# Designing a minibinder for holo-[acyl-carrier-protein] synthase

The target is holo-[acyl-carrier-protein] synthase from Candidatus Woesebacteria bacterium RBG_13_34_9.

Target sequence: MQIKIGVDIVYIPKFERSIKRGGKSFLRRIFNESELKSLDIFHLAGIFAVKEAIMKTSLVPTGEWKIIEVKYKKSGKPFIALSNTLLLKIQNVDVSISHDGEYALASALVIFKNKAS

Starting binder sequence: DESKELLKIVAELAKEFAEELVMRYEEIRRKGEGGGDDEEELKEFVAEMAEDAQEEVDEVLKEFENQ

Here is the predicted structure of the unmutated complex.
Amino acid sequence: MQIKIGVDIVYIPKFERSIKRGGKSFLRRIFNESELKSLDIFHLAGIFAVKEAIMKTSLVPTGEWKIIEVKYKKSGKPFIALSNTLLLKIQNVDVSISHDGEYALASALVIFKNKAS
Amino acid sequence: DESKELLKIVAELAKEFAEELVMRYEEIRRKGEGGGDDEEELKEFVAEMAEDAQEEVDEVLKEFENQ
């Protein structure tokens, strides 16, 4: 069994400048349509941070942003929707998003399934 | 049984890591280093915390597998 932890922090004003510079092309590269129903910059920065945290666990290759879909439970807790192919690799994934001042902080914990050697 | 116990231990370590991360982030912010210039320092700090937590998790798993 392998367990991987990923963490990231995002300065929201810098993230907002990246969106203004890259426009709709930047947004479509990073976010799924479901994630763009709100254009609130704090919300989007949190999603961006979670995707970076997940990539640091090696569950998803760096740069493959849209494979990761961030959703929210009614409680407001984020969770990750993954393809069936990725779900076969993991036992569990847990994520968190926090906002404080002008920063978004995200963490990811991935429990990979045991592989026969 | 043992698998459930291991998952509980891992869950507690992840919770402790998250709580420590918030506390350390607040300490850096309180020193008056906001305004974006701190992002690289905060990213380095967060990466270091993640490495420390990863080492703790790896050690716990190693002990379980040696049982």

Every structure and binding outcome here is a prediction, computed rather than measured.

## The two helices and the target's strands

Is the Tyr25Ile, Gly36Glu and Ala50His version predicted to bind better than the starting design?

Result: Yes, and it becomes the working design. On helix 1, Ile25 gives up a hydrogen bond to target Asp100's backbone but adds packing against target Leu105. On helix 2, Glu36 forms a salt bridge with target Arg17, and His50 hydrogen-bonds to target Ile5's backbone. Any of these could contribute.

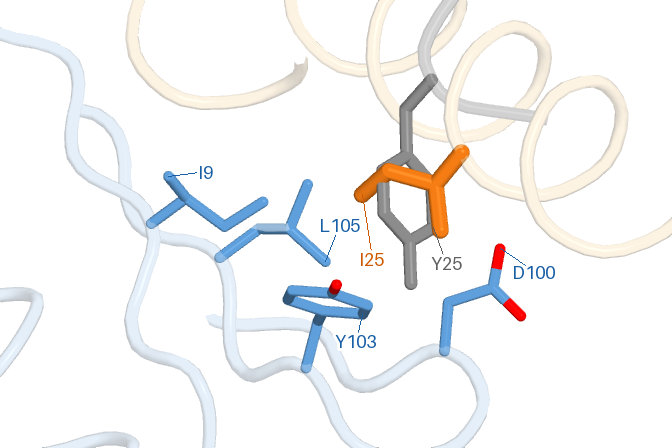
Tyr25Ile, with the old side chain gray, the new one orange, and target Ile9, Asp100, Tyr103 and Leu105 blue. Throughout, dashed lines are the polar contacts of just the one model drawn; a bond that most other predictions lack is treated as absent in the text.

What is the expected outcome of Ala53Gly and Gln54Leu?

Result: Probably much weaker binding, so the trial is discarded. No reliable pose emerges. Gln54 hydrogen-bonds to the backbone of target Ile3 and Ile5, which leucine's side chain cannot do, and glycine may loosen helix 2.

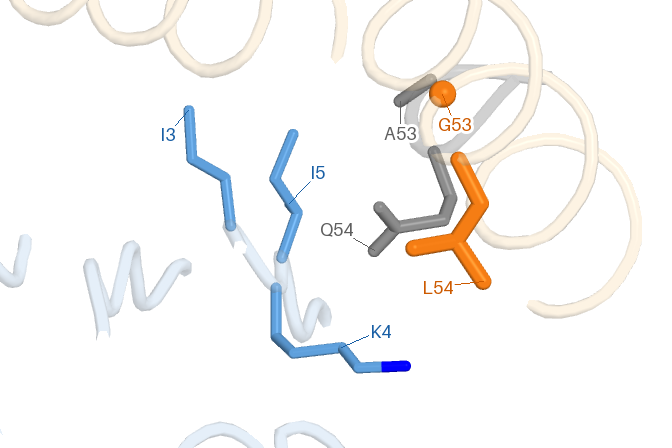
Gln54Leu and Ala53Gly near target Ile3, Lys4 and Ile5.

What happens to binding with Ala53Ser and Gln54Glu?

Result: Predicted binding falls sharply, and both edits are dropped. The binder's placement is again uncertain. Glutamate has glutamine's shape but lacks its hydrogen-bond donor, so it probably cannot pair with the target's backbone in the same way.

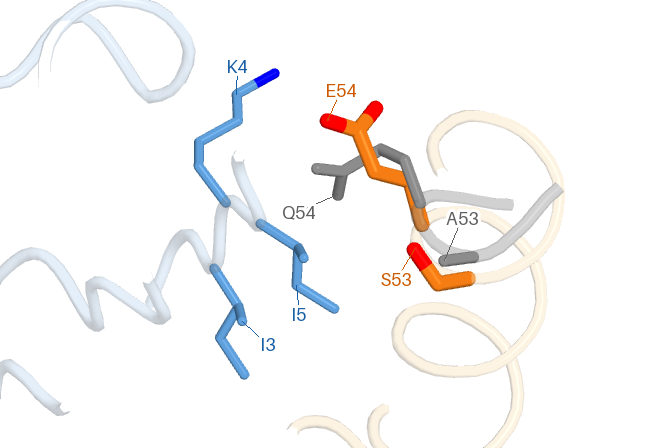
Gln54Glu and Ala53Ser near target Ile3, Lys4 and Ile5.

Does the Val22Ile, Glu36Asp, Leu42Gln and Val57Leu version beat the working design?

Result: No, it is predicted to bind less well and is set aside. Without a dependable pose, the cause is unclear. The shorter Asp36 may not reach target Arg17, and polar Gln42 replaces a leucine lying against target Ile9 and Tyr103.

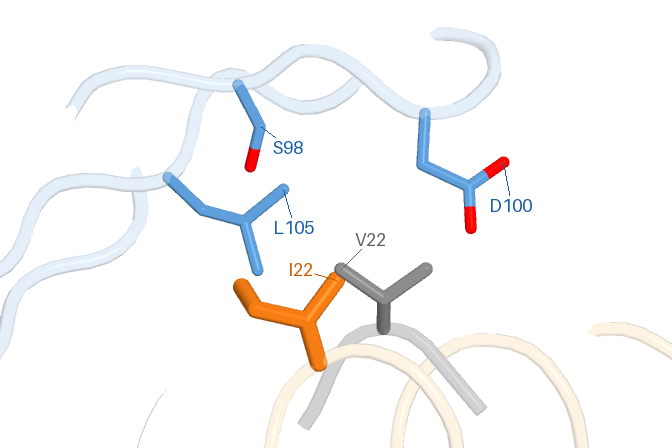
Val22Ile, overlaid on the working design's pose, near target Ser98, Asp100 and Leu105.

## The hydrophobic face

What outcome is expected from Leu21Ile and Leu61Val?

Result: Probably improved binding, and both edits are kept. Ile21 still meets target Leu105 and also reaches target Val7, perhaps fitting this nonpolar surface better. The smaller Val61 keeps target Met1 and Ile3 as partners, while binder Glu65 gains a hydrogen bond to that methionine's backbone.

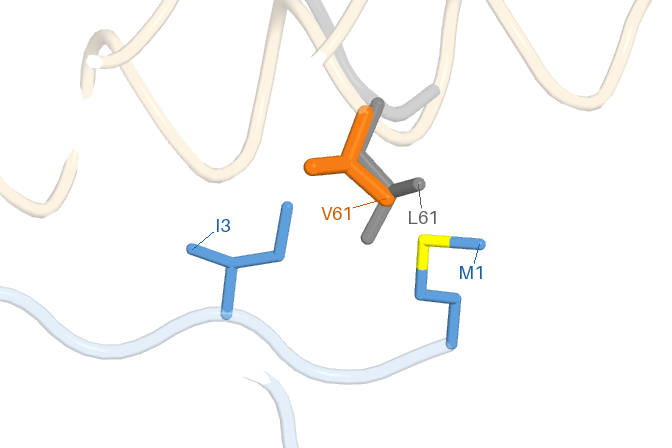
Leu61Val beside target Met1 and Ile3.

What happens if we go with Ile21Phe and Gln54Met?

Result: Modelled binding gets much weaker, so the working design stands. The complex has no trustworthy pose. Methionine cannot reproduce Gln54's backbone hydrogen bonds, and phenylalanine may be too bulky beside target Val7 and Leu105.

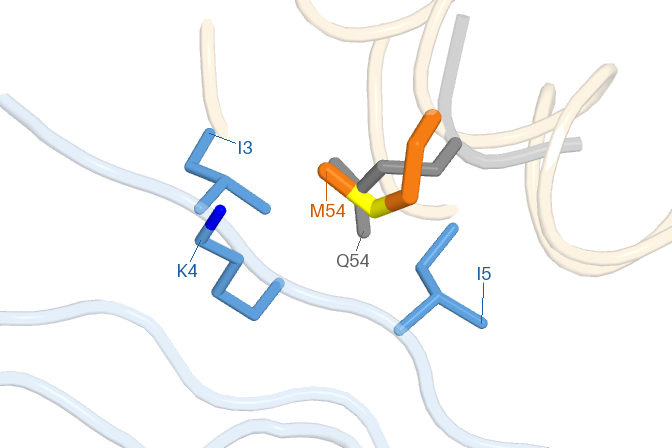
Gln54Met near target Ile3, Lys4 and Ile5.

Is the Arg29Gln and Leu42Val version a better binder?

Result: No, the two designs are predicted to be on par, and the edits are not kept. Gln29 trades a salt bridge with target Asp100 for packing on target Tyr103. Val42 retains leucine's contacts with target Ile9 and Tyr103. The bridge seems dispensable, though small packing gains elsewhere may offset its loss.

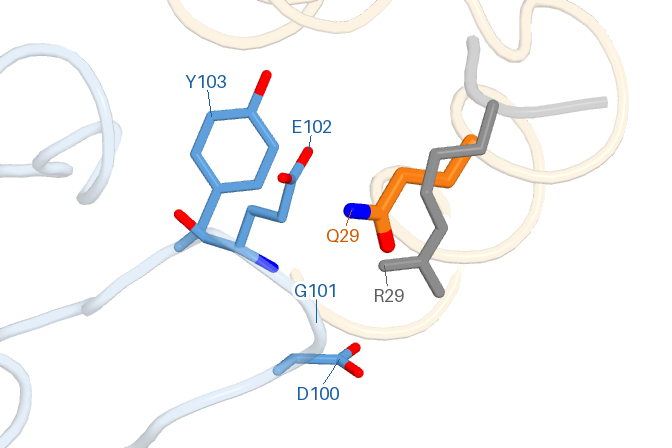
Arg29Gln near target Asp100, Gly101, Glu102 and Tyr103.

## The edges of the interface

What is the expected outcome of Val10Leu and Glu39Ala?

Result: Probably stronger binding, and the pair joins the working design. Leu10 covers target Ile3 and Leu109 as valine did, while nearby binder Leu7 gains contact with target Asn92 and Asp94. Ala39 loses a salt bridge to target Lys14 but now touches target Tyr103 as well as Tyr11. A small side chain may sit more comfortably against these rings.

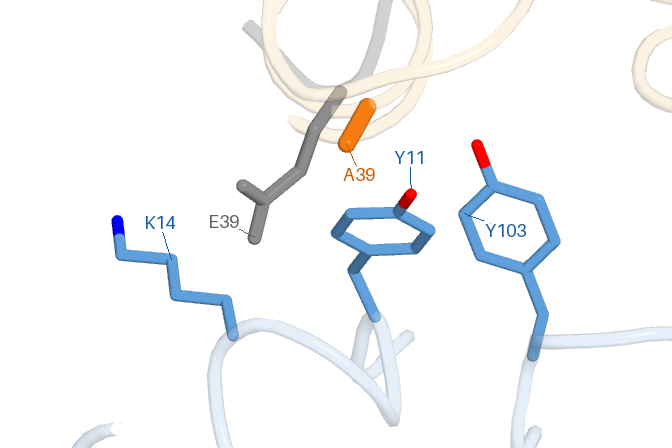
Glu39Ala beside target Tyr11, Lys14 and Tyr103.

What happens to binding with Ser3Asn, Ile21Leu and Glu36Gln?

Result: It is predicted to weaken, and none of the edits stays. Neutral Gln36 rests on target Tyr11 and loses the bridge to target Arg17. Asn3 loses serine's packing on target Gln91 and Ile111, and Leu21 only grazes target Leu105. All three losses could matter.

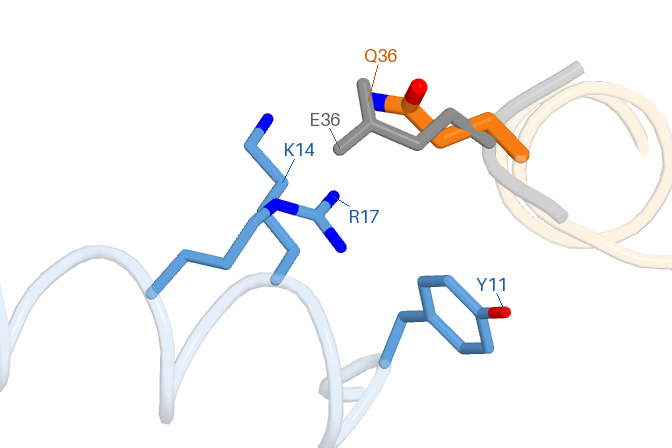
Glu36Gln near target Tyr11, Lys14 and Arg17.

Does the Glu26His and Gly35Pro version outdo the working design?

Result: Yes, it is the better predicted binder and takes over. His26 removes a negative charge beside target Asp100, plausibly easing repulsion, although binder Arg29 loses its bridge to that aspartate. Pro35 only brushes target Tyr11 and Tyr103 but might steady the start of helix 2.

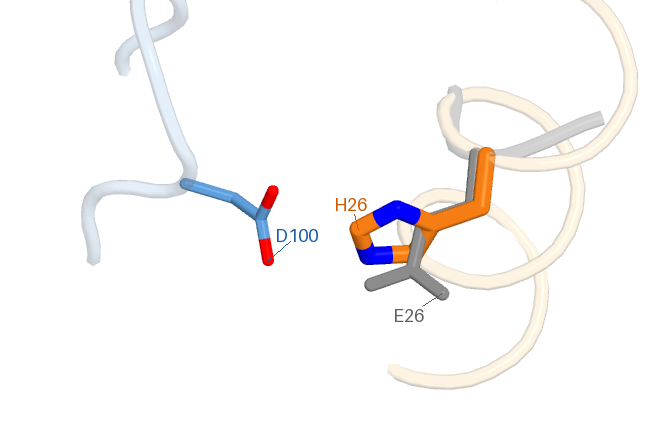
Glu26His beside target Asp100.

## The N-terminal region and its neighbors

What outcome is expected from Glu2Ile and Ala11Gln?

Result: Probably improved binding, so both carry forward. Glu2 had no lasting contact, whereas Ile2 nestles against target Met1, Gln91 and Ile111, and its backbone hydrogen-bonds to that glutamine. Gln11 is long enough to hydrogen-bond to target Asp94, which alanine hardly touched.

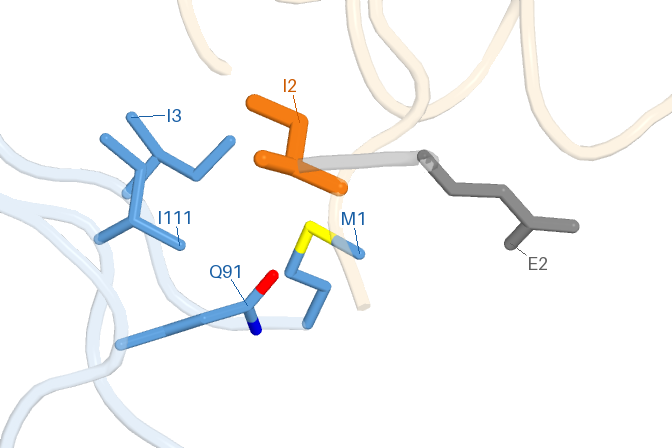
Glu2Ile among target Met1, Ile3, Gln91 and Ile111.

What happens with Asp1His, Ala14Val, Phe17Met and Ala53Tyr?

Result: Predicted binding improves, and all four are adopted. Flexible Met17 reaches target Val7 as well as Ile5. Binder His50 now packs on both, and binder Arg29 regains its salt bridge. His1, Val14 and Tyr53 make only glancing contacts, leaving their roles unexplained.

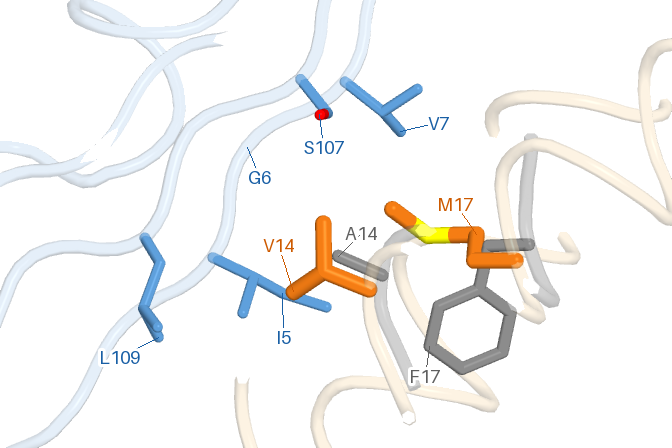
Phe17Met and Ala14Val near target Ile5, Gly6, Val7, Ser107 and Leu109.

Is the Leu7Gly and Glu36Asn version a better binder?

Result: No, it is predicted to be poorer and is dropped. Neither new residue holds a contact. The bridge to target Arg17 disappears, as does binder Gln11's hydrogen bond to target Asp94. Leu7 touched the target only lightly, but glycine may destabilize helix 1.

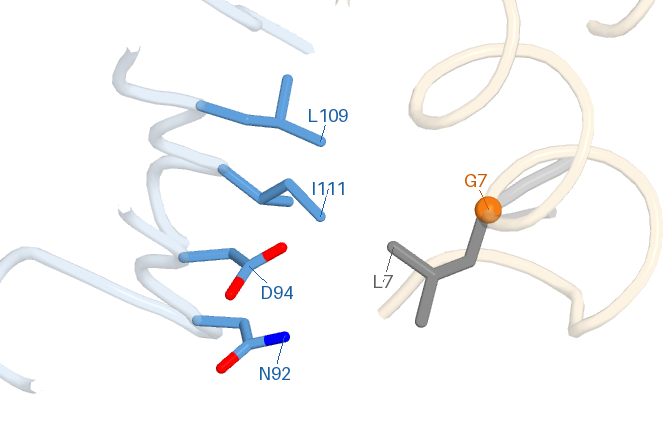
Leu7Gly near target Asn92, Asp94, Leu109 and Ile111.

What is the expected outcome of Ile2Leu and Ala18Arg?

Result: Probably unchanged binding, so the working design stays. Leu2 still packs against target Met1 and Ile111 but loses the backbone hydrogen bond to target Gln91. Arg18 extends across target Ser96, Leu105 and Ser107, hydrogen-bonding to the last. Gain and loss may cancel.

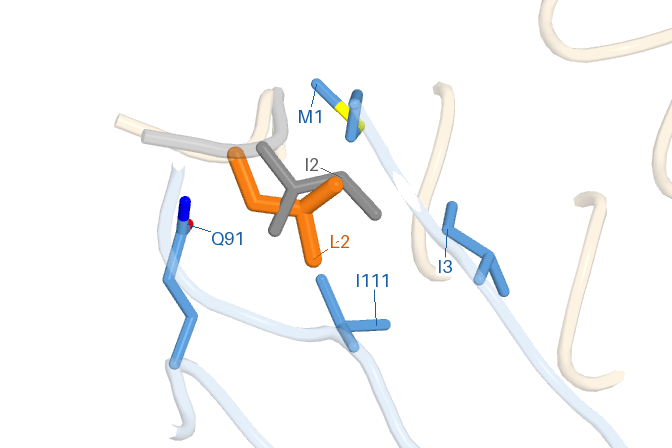
Ile2Leu among target Met1, Ile3, Gln91 and Ile111.

What happens if we go with Glu36Trp and Val61Met?

Result: Modelled binding gets weaker, and neither edit is kept. Trp36 exchanges the bridge to target Arg17 for a faint touch on target Tyr11, and binder Ala39 loses contacts with target Tyr11 and Tyr103. Met61 meets target Ile3 as valine did, making position 36 the likelier cause.

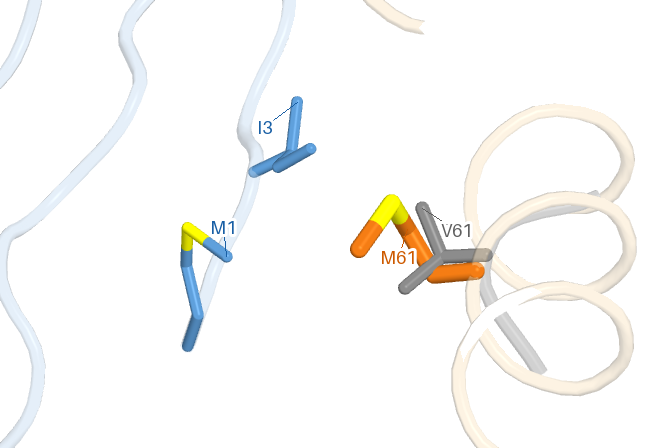
Val61Met beside target Met1 and Ile3.

Does the Ile21Met and Gln54Phe version beat the working design?

Result: No, it is predicted to bind far more weakly and is discarded. Phe54 still leans on target Lys4 but loses the backbone hydrogen bonds to target Ile3 and Ile5. Met21 only skims target Leu105. Every Gln54 replacement accompanies a large predicted loss, which implicates those bonds, although none is tested alone.

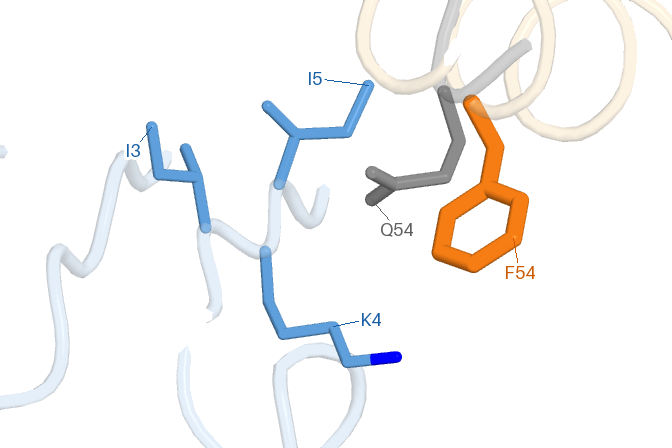
Gln54Phe near target Ile3, Lys4 and Ile5.

What outcome is expected from Ile2Arg, Leu6Phe, Met17Ala and Leu42Asp?

Result: Probably greatly diminished binding, so the edits are dropped. No convincing pose is found. Arg2 and Asp42 put charges where nonpolar side chains packed, and Ala17 is probably too short to cover target Ile5 and Val7. Phe6 replaces a leucine with little contact, so its effect is hard to judge.

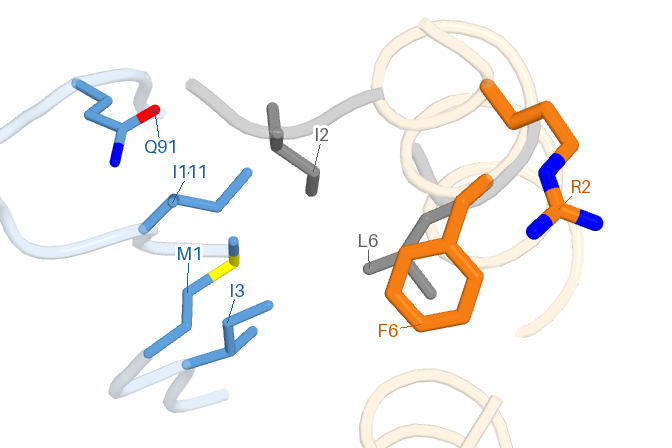
Ile2Arg and Leu6Phe, overlaid on the working design's pose, near target Met1, Ile3, Gln91 and Ile111.

## What this target wants from a binder

The best design is the one completed by Asp1His, Ala14Val, Phe17Met and Ala53Tyr. It is predicted to bind far better than the starting design, with a confidently modelled interface.

Final binder sequence: HISKELLKILQELVKEMAEEIVMRIHEIRRKGEGPEDDAEELKEFVAEMHEDYQEEVDEVVKEFENQ

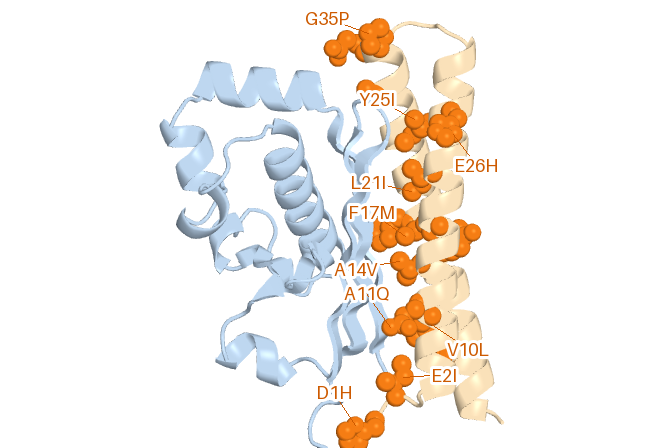
The final complex, with the target pale blue, the binder pale orange and side chains that differ from the start as orange spheres.

Because edits come in groups, each position's importance is inferred. The predictions favor a broad nonpolar face against the target's strands. Binder Leu10, Val57 and Val61 cover target Ile3, while binder Met17 and Val46 cover target Val7. Binder Ile21 meets target Leu105, and binder Ile25 and Leu42 meet target Ile9 and Tyr103. Binder Ile2 extends this face to target Met1 and Ile111.

They also favor a few well-placed polar side chains: binder Gln54 and His50 for the target's strand backbone, Glu36 for target Arg17, and Gln11 for target Asp94. Small Ala39 appears to suit the target's tyrosines, and His26 hydrogen-bonds to target Asp100 in the final model.

On the binder, the predictions argue against replacing Gln54, shortening or neutralizing Glu36, placing an acid beside target Asp100, adding charge to the nonpolar face, or putting glycine within the helices.